Student: The target is a MIP18 family-like domain-containing protein: MVTKEEVIEVLKSCYDPEIPINIIDLGLVYGIEIKEDRVHIKMTLTAPGCPMGGLIAEDVKRKVEAIKGVKEAEVELVWEPPWTPDRISEDAMRKITE

The starting nanobody, numbered sequentially along the chain, is: QVQLVETGGGLVQPGGSLRLSCTASGFTSNLYNMNWVRQAPGKGLEWLSGIDGEGFLITYADSVKGRFTISRDNAKNTLYLQMNSLQPDDTAVYFCAKREVSLDGGRIRIIRDIWGQGTQVTVSS

Predicted structure:
Amino acid sequence: MVTKEEVIEVLKSCYDPEIPINIIDLGLVYGIEIKEDRVHIKMTLTAPGCPMGGLIAEDVKRKVEAIKGVKEAEVELVWEPPWTPDRISEDAMRKITE
Amino acid sequence: QVQLVETGGGLVQPGGSLRLSCTASGFTSNLYNMNWVRQAPGKGLEWLSGIDGEGFLITYADSVKGRFTISRDNAKNTLYLQMNSLQPDDTAVYFCAKREVSLDGGRIRIIRDIWGQGTQVTVSS
């Protein structure tokens, strides 16, 4: 059975189209639900209504489905609550401001 | 206007445990990155641990890794620090902090840190 930690690690290889920081460190992922071999990702983007949304969602789906034990991944793009930069991880902030 | 209040400090014997709480008020619904820092007498601020809004990313300073555990309860707007195996050099005022950040033209900047008043932890026999 796939773990949440395995999914998080893979999501660190997915990037926002505007900012070269992965979606986990940016705080764009709002939820990860795992039911046996199915994964549901709830996420947003830094800009509401971004036309790249479909491409990002497909990249996330593809990478999560590549995890051993995952049969299907579903990505839900949401715009509430709106993302703010206060969600950026401490590790990412340190790298940006060093 | 966001206000942070730390509680749970006190006097504890070496090897003891305490759980600190940090309650946010005046906050809107957004989840943000939170940190614990401390200041020992006559010393500068020492960062201890950080947690992102959803709790996916948790980090610790080497000095507290394995002894301290950060967690949050977003329904209560409360951040916790469980401190185990406390030693005299853990004596300090403990603060929770929220970093204020802006995104402007694709650039990320730290505006300031927002701090609580702190809670005193004293480890002494």

All structures and binding outcomes here are computed, with no measurements behind them.

What does E100P+I110N do? In the binder's CDR3, Glu100 grazes target Asp86, and Ile110 rests on target Met93 and Thr97.

Tutor: It comes out behind the start in the prediction, with no reliable binding pose. Asparagine may suit that greasy helical patch poorly, and proline may distort the loop, but their effects cannot be separated.

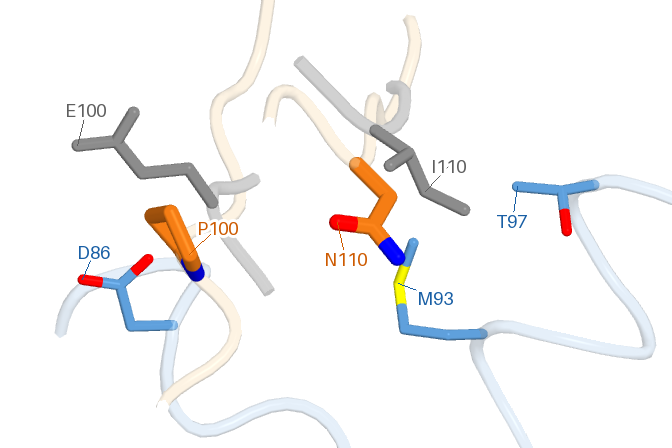
E100P+I110N near target Asp86, Met93 and Thr97, with old side chains gray, new ones orange and target residues blue. Dashes in these pictures mark polar contacts in a single prediction; the discussion ignores those that don't recur across predictions.

Student: And L31D+Y32H in CDR1? Leu31 lies against target Arg87 and hydrogen-bonds to it through the backbone, while Tyr32 touches target Asp86.

Tutor: This mutant is less likely to bind than the start, by the model. Its placement is uncertain, so lost nonpolar packing is only a possible reason.

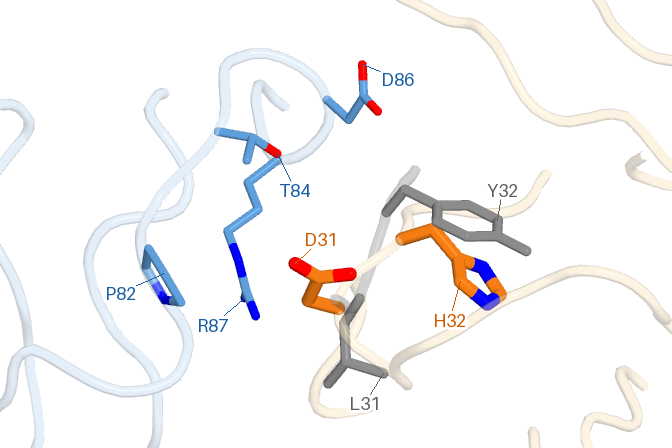
L31D+Y32H beside target Pro82, Thr84, Asp86 and Arg87.

Student: What about Y32H+N35H? Besides Tyr32, it changes CDR1's Asn35, which just reaches target Glu90.

Tutor: A predicted loss, so the start remains the running best. There is no dependable structure to explain it. Both mutants with His32 fall behind, but each carries a second mutation.

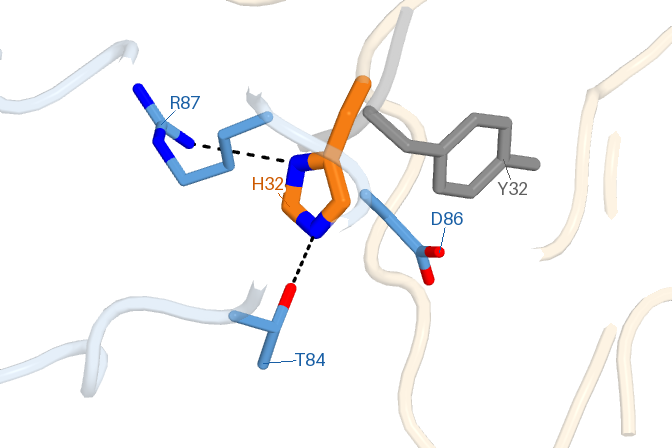
Y32H with target Thr84, Asp86 and Arg87.

Student: How does N33W+R99K fare? Asn33 in CDR1 shares a backbone-to-backbone hydrogen bond with target Asp86, and Arg99 in CDR3 forms a salt bridge with target Glu90.

Tutor: It comes out far ahead in the prediction and becomes the running best. Trp33 keeps the backbone bond and adds packing against target Ile88, Ser89 and Glu90, while Lys99 preserves the salt bridge. Binder Asn35 gains a hydrogen bond to Glu90, and binder Val101 trades its backbone bond to Asp86 for packing. The broad indole plausibly covers surface that asparagine cannot, though either mutation may contribute.

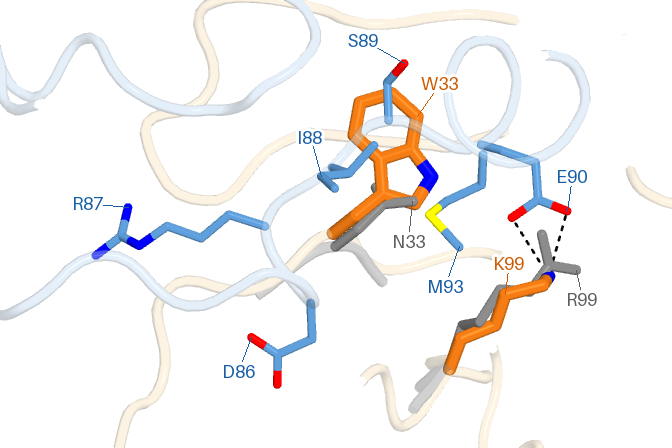
N33W+R99K against target Asp86 through Glu90 and Met93.

Student: On that background, what does E54W do? Glu54 in CDR2 leans on target Tyr30.

Tutor: It is predicted to destabilize the complex. Trp54 still meets Tyr30, and some contacts appear elsewhere, but binder Phe56 loses target Lys4 and Ile8. The bulky ring may nudge CDR2 out of position.

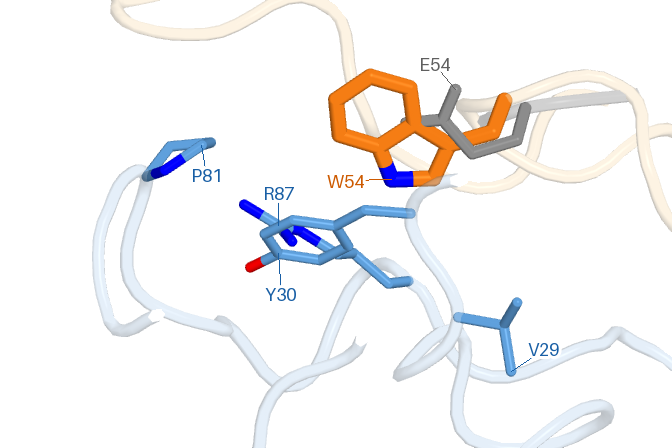
E54W among target Val29, Tyr30, Pro81 and Arg87.

Student: And K98Q? Lys98 in CDR3 lies against target Asp86 and forms a salt bridge with it.

Tutor: That brings a large predicted loss, and the model cannot settle on a pose. Glutamine is long and polar but neutral, so this single mutation suggests that the positive charge facing Asp86 matters.

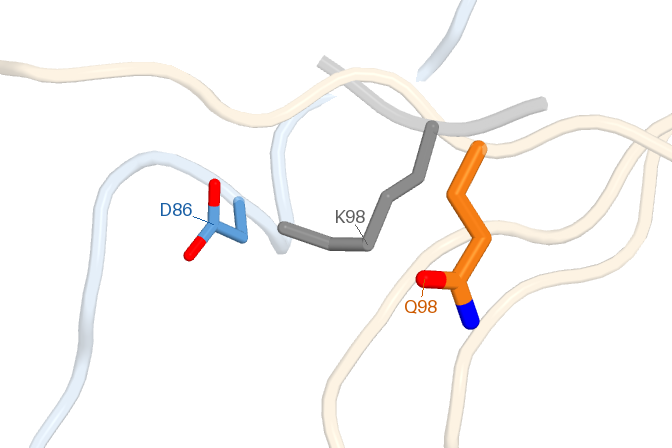
K98Q next to target Asp86.

Student: What about K98Y+K99N? These lysines pair with target Asp86 and Glu90, respectively.

Tutor: By the model, it is far less likely to bind than the running best. No trustworthy arrangement emerges, but neither replacement can form a salt bridge, which probably leaves both acidic residues without a countercharge.

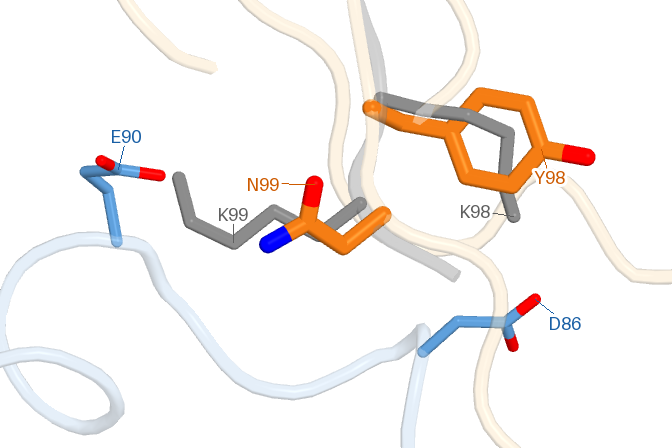
K98Y+K99N laid onto the earlier design's pose, with target Asp86 and Glu90.

Student: How about L31N+K99Y? Leu31 contacts target Arg87, and Lys99 pairs with target Glu90.

Tutor: The prediction puts it far behind, without a clear binding mode. Losing the charge at position 99 is a reasonable suspect, although this pair cannot assign the blame.

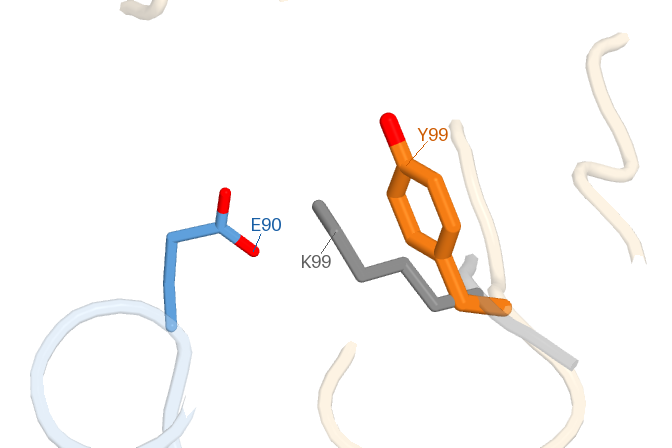
K99Y overlaid on the earlier design's pose beside target Glu90.

Student: Then T59Y+K99R? Thr59 in CDR2 makes no consistent target contact, and the lysine facing target Glu90 returns to arginine.

Tutor: The predicted loss is large, and the pose is unresolved. Arginine keeps the charge, so charge alone cannot explain it. Lysine may fit better alongside binder Trp33, or the new tyrosine may crowd its surroundings.

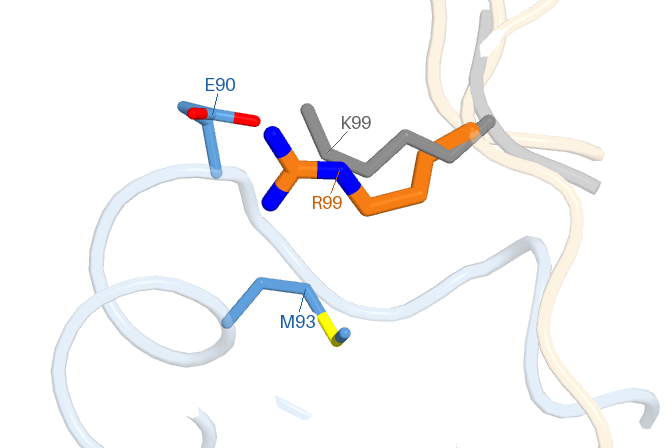
K99R with target Glu90 and Met93.

Student: What happens with E54L+L103Y? Glu54 touches target Tyr30, and Leu103 in CDR3 sits on target Trp83 and Pro85.

Tutor: It is predicted to destabilize the complex considerably. Leu54 keeps Tyr30, while Tyr103 retains both partners, reaches target Ile19 and hydrogen-bonds to target Glu18. Binder Leu31 shifts its packing from target Arg87 to Pro81. These contacts do not explain so large a drop.

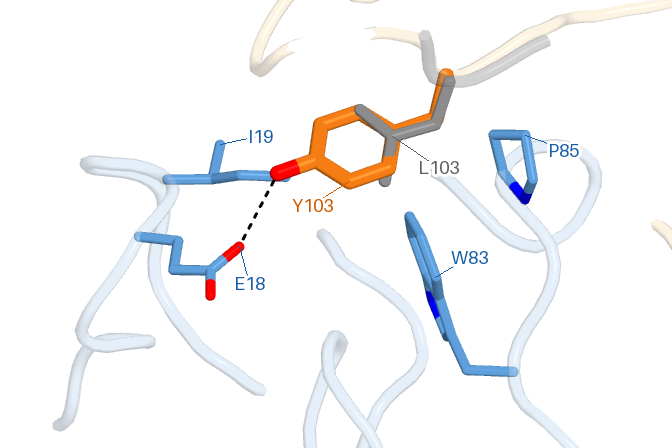
L103Y among target Glu18, Ile19, Trp83 and Pro85.

Student: And S29K+V101T? Ser29 in CDR1 has no regular partner, while Val101 in CDR3 nestles against target Pro85, Asp86 and Met93.

Tutor: This one falls far behind in the prediction. Lys29 finds no partner either. Thr101 hydrogen-bonds to Pro85 and Asp86 but loses Met93, and among other shifts, binder Asn35 loses its bond to target Glu90. New hydrogen bonds must pay for displacing water, so they may not compensate for the lost hydrophobic contact.

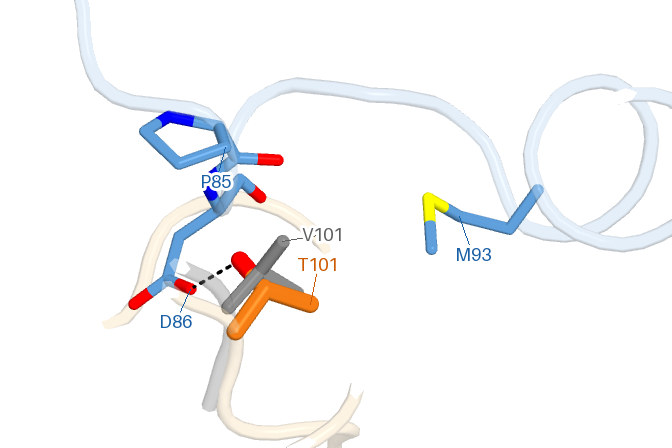
V101T beside target Pro85, Asp86 and Met93.

Student: What if that same free serine and packed valine change through S29W+V101W?

Tutor: The model makes binding much less likely and gives no firm placement. Tryptophan may be too large for the space valine occupies between target Pro85 and Met93, though Trp29 could contribute.

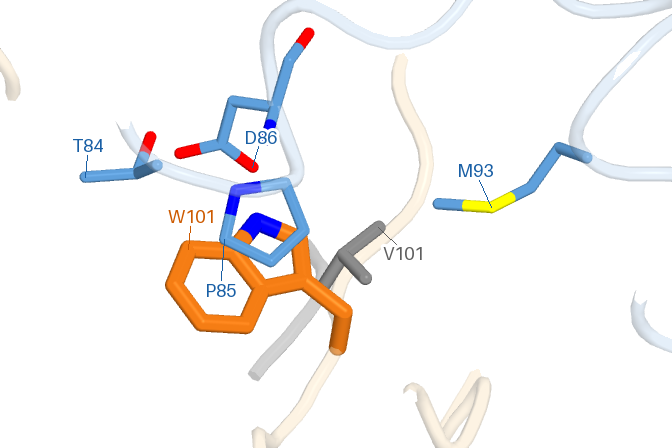
V101W with target Thr84, Pro85, Asp86 and Met93.

Student: How does E54L+K99N do? It alters the residues touching target Tyr30 and pairing with target Glu90.

Tutor: It is a large predicted loss. Leu54 contacts target Tyr30 and Arg87, and binder Asp52 gains a salt bridge to Arg87. However, Asn99 only brushes the target, and binder Asn35 loses its hydrogen bond to Glu90. The weaker hold on Glu90 is a plausible cause, but Leu54 has now appeared in two losing pairs as well.

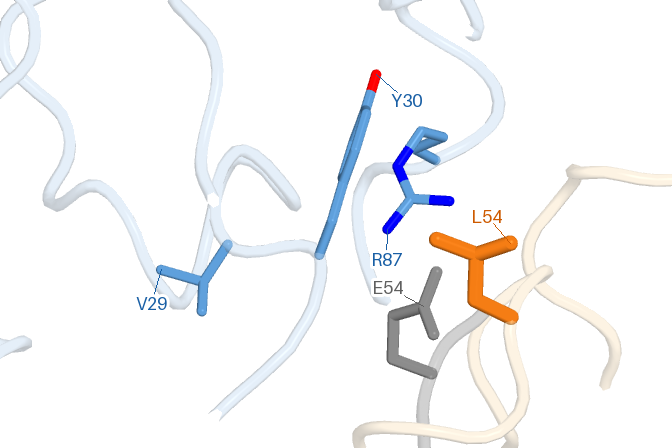
E54L near target Val29, Tyr30 and Arg87.

Student: And S29W alone, where serine has no lasting target contact?

Tutor: It comes out behind in the prediction. Trp29 makes no lasting contact either. Binder Val101 gains a backbone bond to target Asp86, while binder Asn35 loses its bond to target Glu90, so the effect may be indirect. The drop is smaller than with S29W+V101W, suggesting that Trp101 adds its own cost.

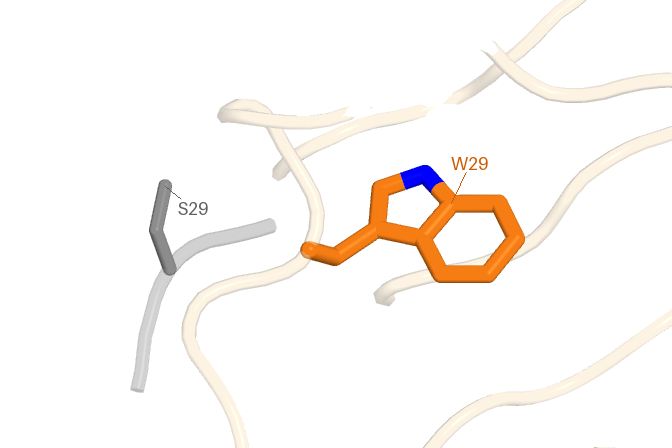
S29W with the old binder laid onto the new pose and no target residue close enough to draw.

Student: What about N35D+F56R? Asn35 hydrogen-bonds to target Glu90, and Phe56 in CDR2 covers target Lys4, Ile8 and Val29 through Ile32.

Tutor: It is predicted to destabilize the complex greatly, leaving no credible pose. Aspartate could repel Glu90, and arginine would bring charge onto a largely nonpolar patch next to a lysine. Either could be responsible.

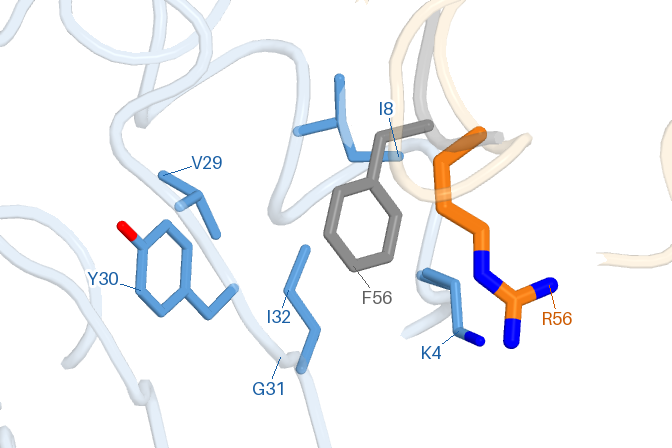
F56R laid onto the earlier design's pose, with target Lys4, Ile8 and Val29 through Ile32.

Student: And L31N+Y32F? Leu31 has packing and a backbone bond with target Arg87, and Tyr32 rests on target Asp86.

Tutor: That is a predicted gain, and both mutations join the running best. Asn31 keeps the backbone bond without the packing, and Phe32 still rests on Asp86. The leucine side chain and tyrosine hydroxyl seem dispensable, but no new contact explains the gain. It also points suspicion toward Tyr99 in L31N+K99Y.

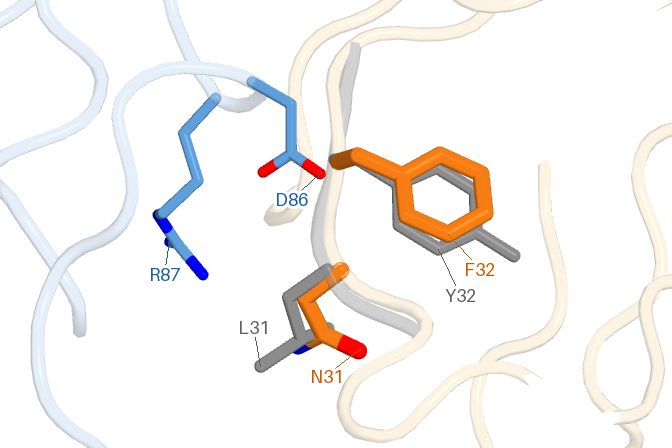
L31N+Y32F beside target Asp86 and Arg87.

Student: From there, what does W33K+L57N do? Trp33 bonds to the backbone of target Asp86 and covers Ile88 through Glu90, while Leu57 in CDR2 touches target Ile24 and Asp25.

Tutor: Binding becomes far less likely, by the model, and the geometry is uncertain. Both mutations replace hydrophobic side chains with polar or charged ones, which probably weakens packing in two places.

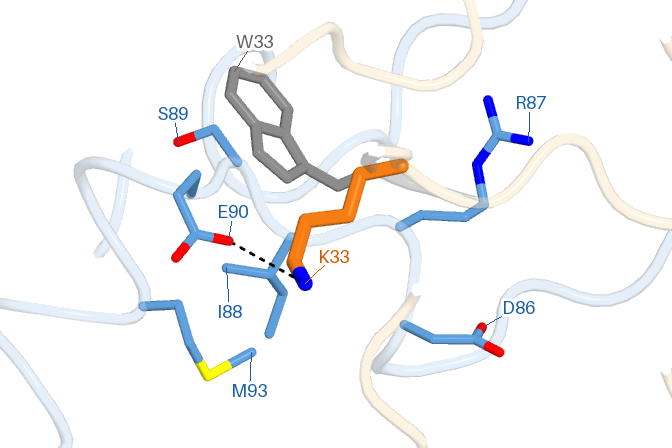
W33K with target Asp86 through Glu90 and Met93.

Student: How about W33N+L103V? It changes that same tryptophan, along with Leu103, which now only skims target Trp83 and Pro85.

Tutor: The prediction leaves it far behind the running best. Asn33 keeps the Asp86 bond, touches target Arg87 and bonds to the backbone of Arg87 and Ile88, but the tryptophan's packing is gone. Val103 meets target Ile19 and Pro85, and binder Leu57 moves from target Ile24 and Asp25 to Ile8. This fits a preference for a broad ring at position 33, without isolating it.

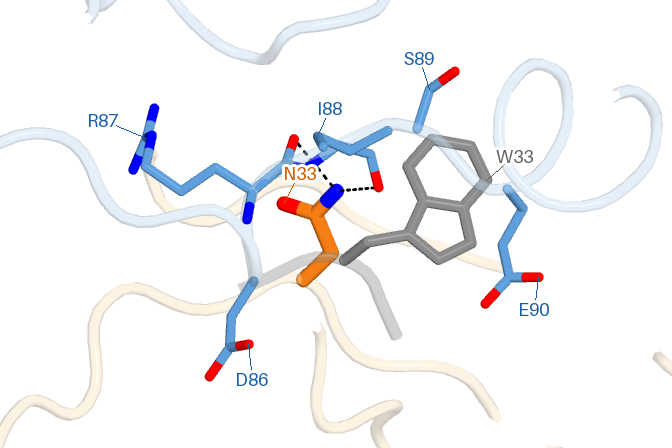
W33N against target Asp86 through Glu90.

Student: And F56I? Phe56 spans target Lys4, Ile8 and Val29 through Ile32.

Tutor: It is predicted to stabilize the complex and becomes the running best. Ile56 keeps target Ile8, Val29, Tyr30 and Gly31 while giving up Lys4 and Ile32. A compact, branched hydrophobic side chain may fit this patch more comfortably, even though it touches less.

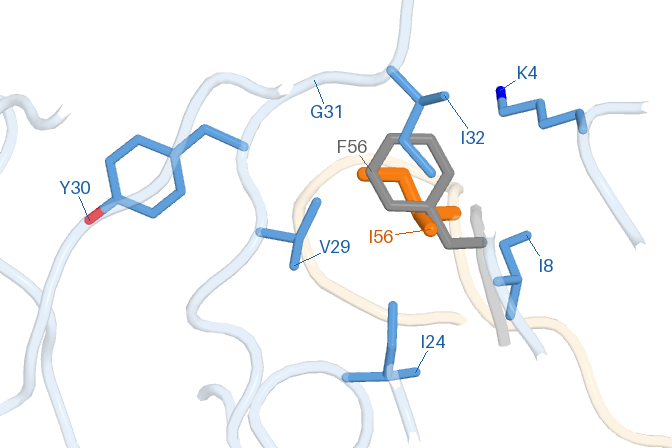
F56I among target Lys4, Ile8, Ile24 and Val29 through Ile32.

Student: Which design is best overall, and what does this target want from a binder?

Tutor: The best carries L31N+Y32F+N33W+F56I+R99K and comes out far ahead of the start in the prediction, with a confidently modelled interface: QVQLVETGGGLVQPGGSLRLSCTASGFTSNNFWMNWVRQAPGKGLEWLSGIDGEGILITYADSVKGRFTISRDNAKNTLYLQMNSLQPDDTAVYFCAKKEVSLDGGRIRIIRDIWGQGTQVTVSS

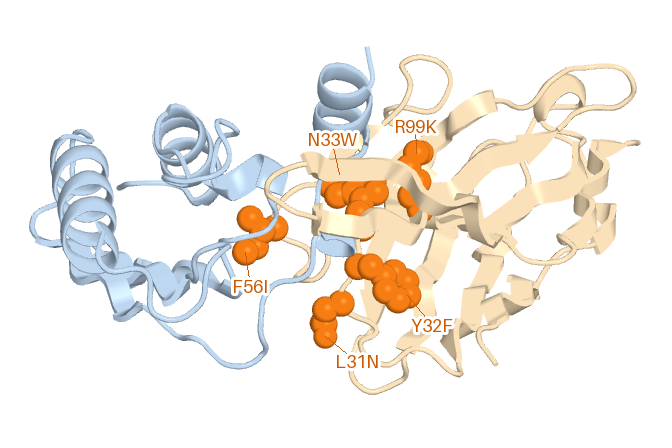
The whole final complex, with the target pale blue, the binder pale orange and side chains that differ from the start as orange spheres.

The predictions favor a binder that grips the target's Asp86 to Glu90 stretch with both charge and packing. Binder Lys98 pairs with Asp86, and binder Lys99 pairs with Glu90, supported by neutral Asn35. Its Phe32 and Trp33 lay aromatic rings against the same stretch.

Around that center, they favor aliphatic side chains. Binder Ile56 and Leu57 cover the patch around target Ile8, Ile24 and Val29, while binder Val101 and Leu103 meet target Pro85 and its surroundings. Binder Ile108, never varied here, joins Ile110 against the helix carrying target Met93. Glutamate remains the preferred residue at binder position 54, touching target Tyr30 and pairing with Arg87.

The predictions argue against neutralizing Lys98 or placing tryptophan at binder positions 29, 54 or 101. Less certainly, because the mutations come in pairs, they also disfavor replacing Trp33 or Lys99, putting an acid opposite target Glu90, and making binder positions 56, 57, 101 or 110 polar.